Scientist: A phenylalanine sits in a loop of our target, a DUF4314 domain-containing protein from Bacillaceae, beside a helix bearing both greasy and polar side chains. The binder facing it is a 67-residue minibinder.

The target sequence is MTLTEAEQPTSHTVVNKKIIENIQRLYKKGLQVELLNINDKSINIPVGTKAEVVGTDDQGRIFVKLPTNRIISLHFGQDQFKLGG

The starting binder is SSPRVARLVRRMRAVPPHRVAVVLLADSDREGFSEREIREAAEQAKRRVANDPHLVKFIDNYLAELN

The predicted pose of the binder on its target:
Amino acid sequence: MTLTEAEQPTSHTVVNKKIIENIQRLYKKGLQVELLNINDKSINIPVGTKAEVVGTDDQGRIFVKLPTNRIISLHFGQDQFKLGG
Amino acid sequence: SSPRVARLVRRMRAVPPHRVAVVLLADSDREGFSEREIREAAEQAKRRVANDPHLVKFIDNYLAELN
Repeated sequence: MTLTEAEQPTSHTVVNKKIIENIQRLYKKGLQVELLNINDKSINIPVGTKAEVVGTDDQGRIFVKLPTNRIISLHFGQDQFKLGG
Repeated sequence: SSPRVARLVRRMRAVPPHRVAVVLLADSDREGFSEREIREAAEQAKRRVANDPHLVKFIDNYLAELN
């Protein structure tokens, strides 16, 4: 099954809000993650790169700091990463 | 379990683990699953992602909000 955005904004708005709140609750500043596959290929980081969560926003983006001190954003359900570092 | 729960479980098995929770939430909301159906599908989702504790916790956090 392909997860396709349906043209039903009201129900997607409710689900997105709950997803965003859950992301903000789960990905607290200081959490260590391992980056496995980042959808934005311009970032070009090695598989297994460790990163530290520095925050989240009201769009559900997860901001992480790389060992190079560069900050990138992760998108839950699009980018592949796991707990640990 | 209901036939639509079984279909959702199959959809969740067809995607990589990091997409399972999003599929669970989006499809269950779109099809109007009851709380019981959501909990049933979520238990299957957690088995699928059991090796990723933060994905299990994501699902559990959502289930806790269904009170």

How do they meet?

Colleague: Mainly through the binder's second and fourth helices. Its Val22, Leu55 and Phe58 gather around that target residue, Phe76. Every structure and binding effect we discuss is computed, and none is measured.

Scientist: Each design mutates the template, meaning the best binder so far. What do aspartate 27 to asparagine and phenylalanine 58 to leucine do together?

Colleague: That design underperforms in silico, with no reliable binding pose. The binder's Asp27 has no lasting target contact, whereas Phe58, in helix 4, lies against the target's Ile19, Asn22, Leu26 and Phe76. Leucine may be too small for that space, though the mutations aren't tested separately.

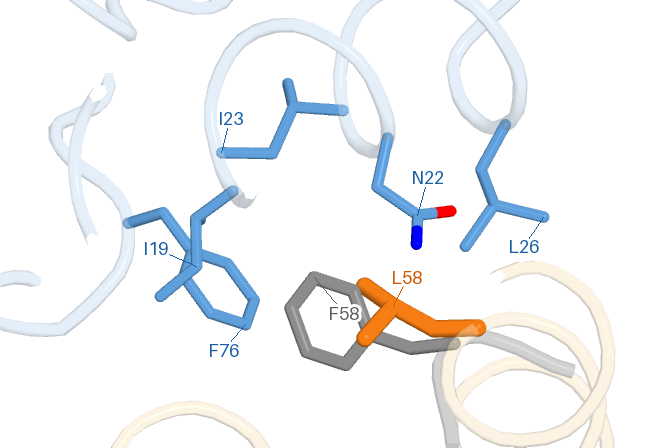
Phenylalanine 58 to leucine near target Ile19, Asn22, Leu26 and Phe76, with the old side chain gray, the new one orange and target residues blue. These views use one predicted model apiece and draw its polar contacts as dashes; some don't hold up in repeat predictions, and the text doesn't count them.

Scientist: What about histidine 18 to threonine with asparagine 61 to leucine?

Colleague: Predicted affinity decreases, and the placement becomes uncertain. The binder's His18, in helix 2, rests on target Gly77, Gln78 and Gln80, while Asn61, in helix 4, hydrogen-bonds to target Asn22. Threonine has less reach and leucine's side chain cannot hydrogen-bond, so either could be responsible.

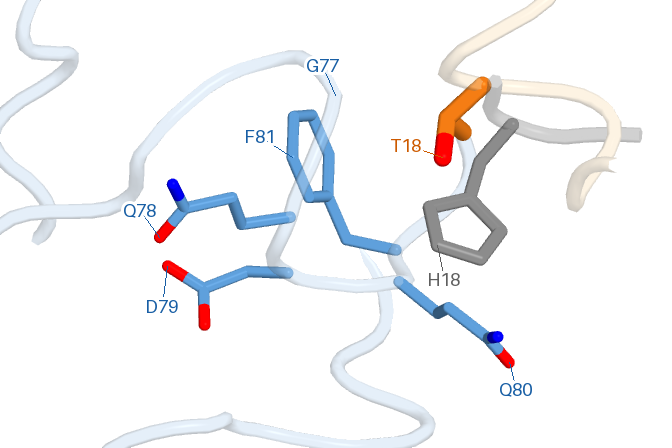
Histidine 18 to threonine beside target Gly77, Gln78 and Gln80.

Scientist: And histidine 18 to tyrosine alone?

Colleague: Predicted affinity is essentially unchanged. The larger ring keeps histidine's neighbours and also reaches target Asp79, with no evident benefit. The starting binder remains the template.

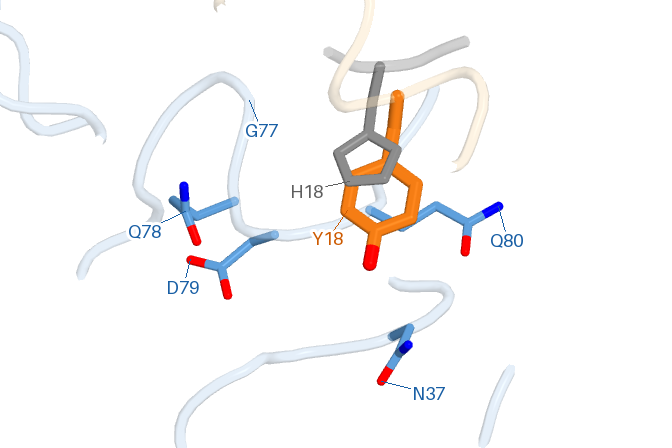
Histidine 18 to tyrosine beside target Gly77, Gln78, Asp79 and Gln80.

Scientist: How does histidine 54 to leucine fare?

Colleague: It outperforms in silico and becomes the template. In helix 4, histidine touches the target's Tyr27, Lys82 and Leu83. Leucine keeps these and adds Leu26. This patch is largely hydrophobic, so a nonpolar side chain probably suits it better than a polar ring.

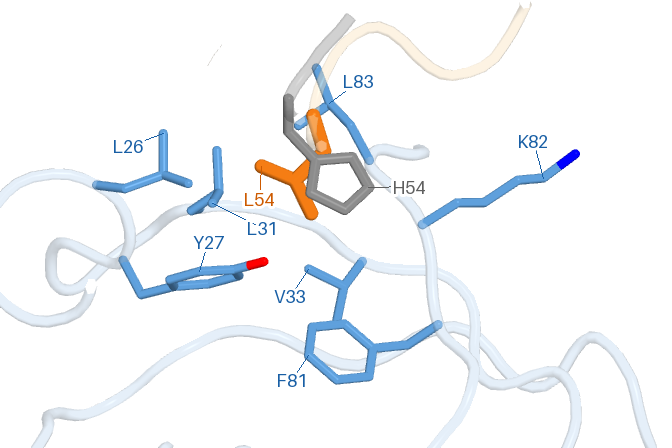
Histidine 54 to leucine among target Leu26, Tyr27, Lys82 and Leu83.

Scientist: With Leu54 in place, what does histidine 18 to tyrosine do?

Colleague: It performs about level with the template in silico and isn't kept. Here histidine hydrogen-bonds to the backbone of target Gln78. Tyrosine gives up that bond but spreads onto Gly77 and Asp79, plausibly an even trade.

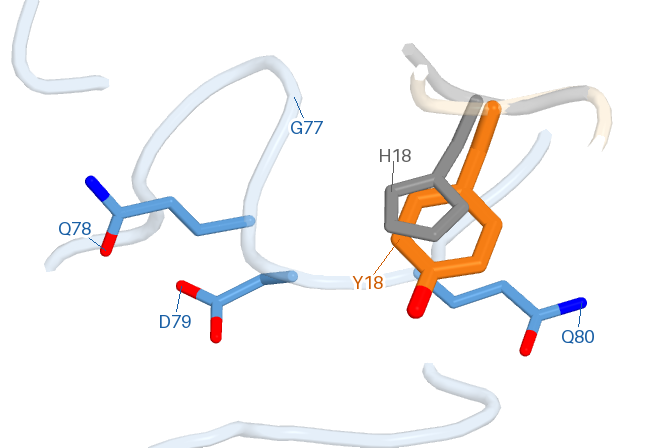
Histidine 18 to tyrosine against the target stretch from Gly77 to Gln80.

Scientist: Suppose we change leucine 54 to lysine.

Colleague: Predicted affinity decreases sharply, and no dependable pose emerges. Lysine would bring a positive charge to leucine's place among target Leu26, Tyr27 and Leu83, close to the like-charged Lys82. That fits the idea that this patch prefers an uncharged, greasy partner.

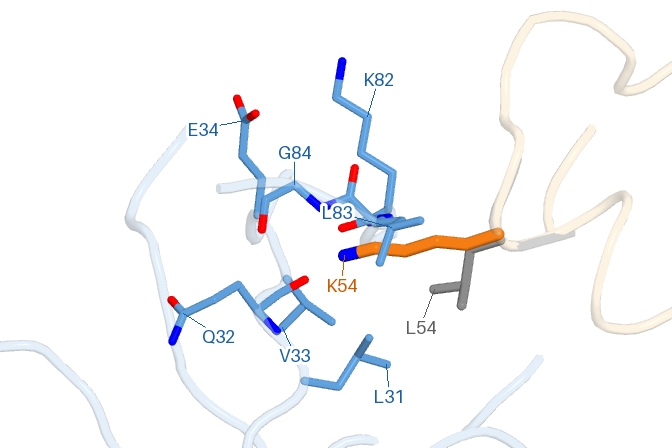
Leucine 54 to lysine, overlaid on the template's pose near target Leu31, Lys82 and Leu83.

Scientist: What happens with leucine 55 to isoleucine plus glutamate 65 to phenylalanine?

Colleague: The pair underperforms badly in silico, leaving the binding geometry unresolved. Both sit in helix 4, where Leu55 leans on target Phe76 and Glu65 forms a salt bridge with target Arg25. Phenylalanine cannot supply that charge, and isoleucine branches closer to the backbone, which might spoil the fit. Their shares are unknown.

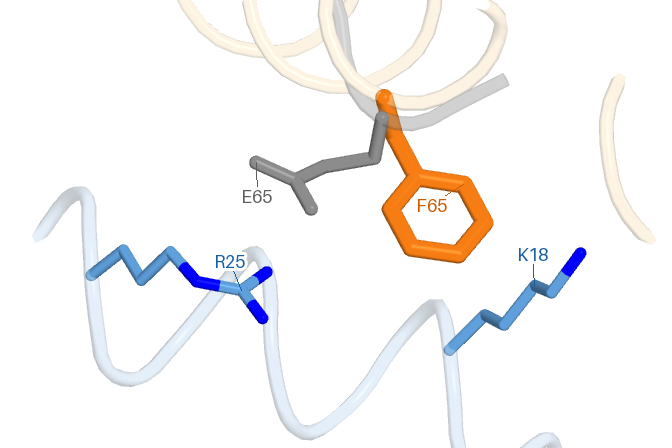
Glutamate 65 to phenylalanine, overlaid on the template's pose near target Lys18 and Arg25.

Scientist: And phenylalanine 58 to glutamate with glutamate 65 to histidine?

Colleague: There is a large decrease in predicted affinity, without a trustworthy pose. Glutamate would put a charge among the target's Ile19, Leu26 and Phe76, where shedding water is costly. Mostly neutral histidine is also a poor substitute opposite Arg25. Either might be enough.

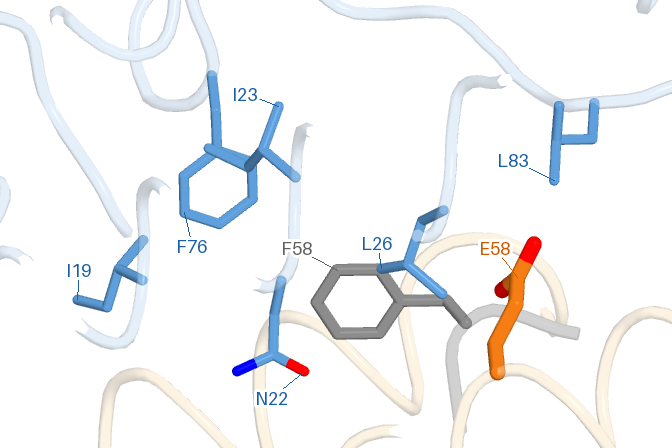
Phenylalanine 58 to glutamate among target Ile19, Asn22, Leu26 and Phe76.

Scientist: How about histidine 18 to tyrosine together with arginine 19 to serine?

Colleague: Predicted affinity increases, and both mutations enter the template. Tyr18 lies along target Gln78, Asp79 and Gln80, giving up histidine's hydrogen bond. Next door in helix 2, Ser19 bonds to the backbone of target Gly77, as arginine does. Tyrosine alone is neutral, so the gain seems to need serine, by itself or in combination. Perhaps a short side chain holds that bond with less flexibility to lose.

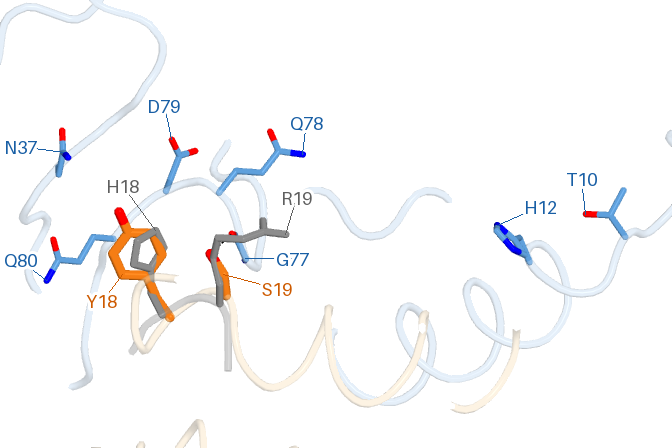
Histidine 18 to tyrosine and arginine 19 to serine near target Gly77, Gln78, Asp79 and Gln80.

Scientist: What does aspartate 29 to glutamine do?

Colleague: It leaves predicted affinity about where it is, so the template stands. Either side chain touches target Val15 from helix 2, suggesting the charge matters little in this arrangement. Elsewhere, the binder's Asn61 settles against target Asn22, while its Tyr62 leaves target Lys18.

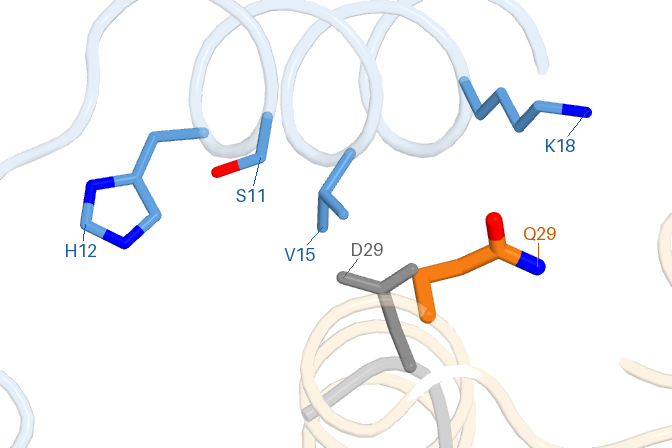
Aspartate 29 to glutamine near target Val15 and Lys18.

Scientist: And its neighbour, arginine 30 to glycine?

Colleague: That design outperforms by a wide margin in silico and is carried forward. Arginine only grazes target His12, and glycine makes no persistent contact, so the effect looks indirect. The binder's Asp29 leaves Val15, hydrogen-bonds to target Asn16 and meets Lys18. Its Leu25 also reaches Lys18, while Tyr62 loses it. Glycine may let this end of helix 2 adjust, and removing a positive charge near Lys18 could help.

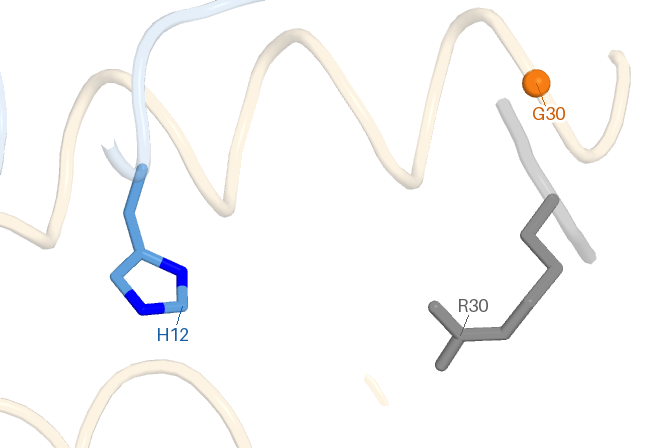
Arginine 30 to glycine near target His12.

Scientist: What about glutamate 65 to leucine?

Colleague: Predicted affinity decreases steeply, and the binder has no convincing placement. Leucine cannot form the salt bridge to target Arg25. This mutation stands alone, so it is the clearest evidence that the charge matters, and it fits both paired designs that replace Glu65.

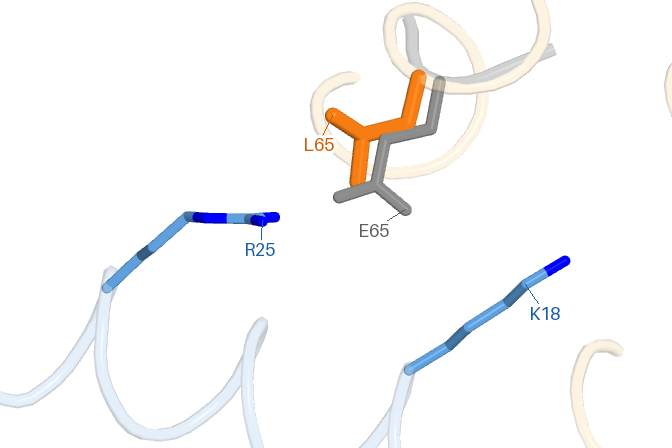
Glutamate 65 to leucine, overlaid on the template's pose near target Lys18 and Arg25.

Scientist: How does aspartate 52 to methionine fare?

Colleague: It falls far short in silico, with no secure pose. The binder's Asp52 sits in a loop and merely brushes target Phe81, so the contacts don't explain this. Aspartate often caps the start of a helix, and it may do that for helix 4.

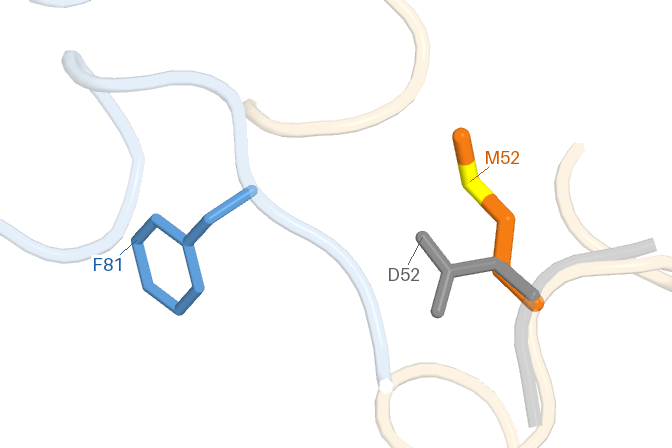
Aspartate 52 to methionine near target Phe81.

Scientist: Consider leucine 55 to alanine with asparagine 61 to glutamine.

Colleague: The combination underperforms heavily in silico. Alanine loses leucine's contact with target Phe76. The longer glutamine rests on target Leu26, abandoning the hydrogen bond and packing with Asn22. Both losses could contribute, and this design cannot separate them.

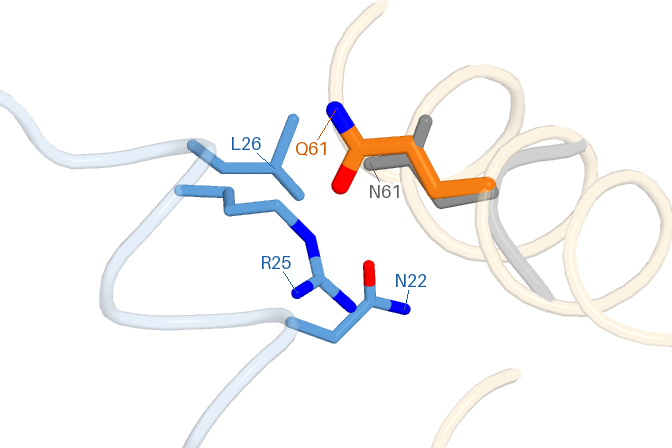
Asparagine 61 to glutamine near target Asn22, Arg25 and Leu26.

Scientist: What comes of alanine 21 to proline with leucine 25 to valine?

Colleague: Predicted affinity increases, making this the new template. In helix 2, Pro21 lightly touches target Phe76, where alanine has no regular contact. Val25 keeps target Ile19 but drops leucine's contact with Lys18. Those small shifts hardly explain the gain. The pair may seat the helix better, but neither earns the credit alone.

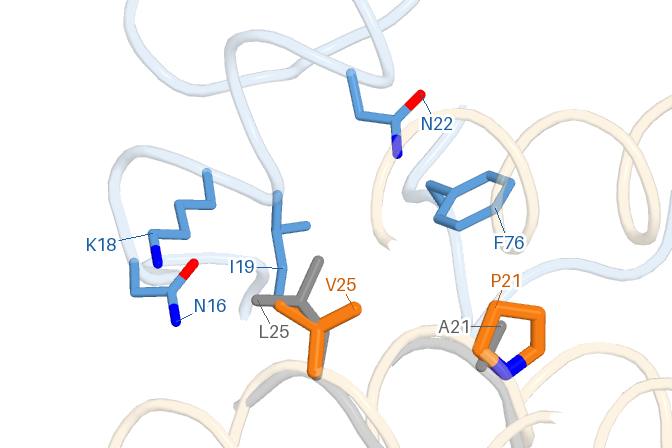
Leucine 25 to valine and alanine 21 to proline near target Lys18, Ile19 and Phe76.

Scientist: And serine 19 to proline?

Colleague: A large decrease in predicted affinity follows, and the pose is no longer credible. Serine, like arginine before it, donates a hydrogen bond to the backbone of target Gly77. Proline has no donor in its side chain or backbone, which is a likely cause, and it may also distort the helix.

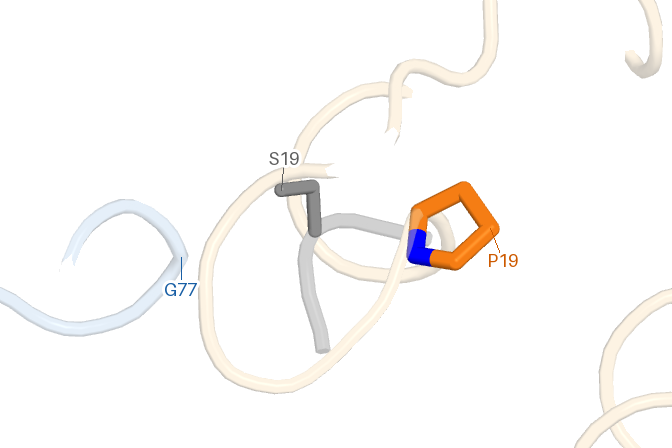
Serine 19 to proline, overlaid on the template's pose near target Gly77.

Scientist: What about valine 25 to leucine with aspartate 52 to proline?

Colleague: That design strongly underperforms in silico and finds no well-defined pose. Val25 contacts target Ile19, while Asp52 only skims Phe81 and Lys82. Leucine is tolerated at 25 in earlier templates, and replacing Asp52 alone is damaging, so suspicion falls on the proline. Still, leucine might fit differently now that Pro21 is present.

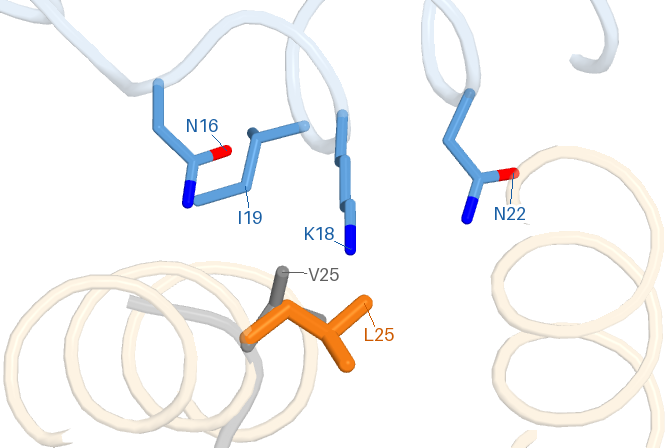
Valine 25 to leucine, overlaid on the template's pose near target Lys18 and Ile19.

Scientist: And valine 25 to isoleucine with aspartate 29 to glutamate?

Colleague: Predicted affinity decreases, so the template stays. Isoleucine still meets target Ile19. Glutamate keeps aspartate's salt bridge with target Lys18 and adds Val15, but loses the hydrogen bond to Asn16. The binder's Pro21 also gains packing with target Phe76, and Phe58 with Ile23. The lost bond may outweigh these additions, though isoleucine's bulk could matter too.

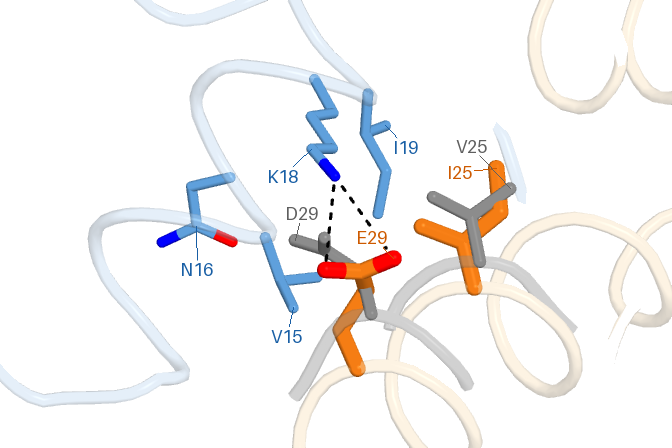
Aspartate 29 to glutamate and valine 25 to isoleucine near target Val15, Asn16, Lys18 and Ile19.

Scientist: Which design is best overall?

Colleague: The one carrying Tyr18, Ser19, Pro21, Val25, Gly30 and Leu54. It far outperforms the starting binder in silico, with a confidently predicted interface.

Its sequence is SSPRVARLVRRMRAVPPYSVPVVLVADSDGEGFSEREIREAAEQAKRRVANDPLLVKFIDNYLAELN

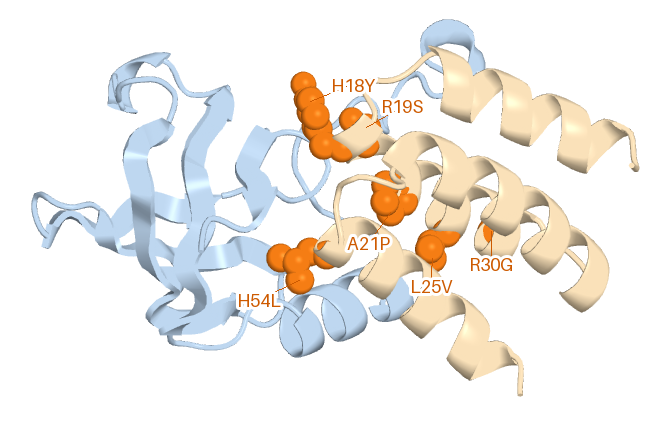
The whole final complex, with the target pale blue, the binder pale orange and side chains that differ from the start as orange spheres.

Scientist: So what does this target want from a binder?

Colleague: The predictions favor a hydrophobic centre. The binder's Phe58, Val22, Val25 and Leu55 cover the surface around target Ile19 and Phe76, while Leu54 meets Tyr27 and Leu83.

Around it, they favor well-placed polar groups: a hydrogen-bond donor at binder position 19 for target Gly77, Asn61 for Asn22, Glu65 for Arg25, and Asp29 for Asn16 and Lys18. Either histidine or tyrosine serves at 18. Gly30 and Asp52 seem to help indirectly, and Pro21 is favored in company with Val25.

They argue against lysine at 54, proline at 19, and replacing Glu65 or Asp52. Paired mutations also caution against shrinking or charging Phe58 and against altering Leu55 or Asn61. Extra contact alone does not reliably increase predicted affinity, especially when it costs a hydrogen bond.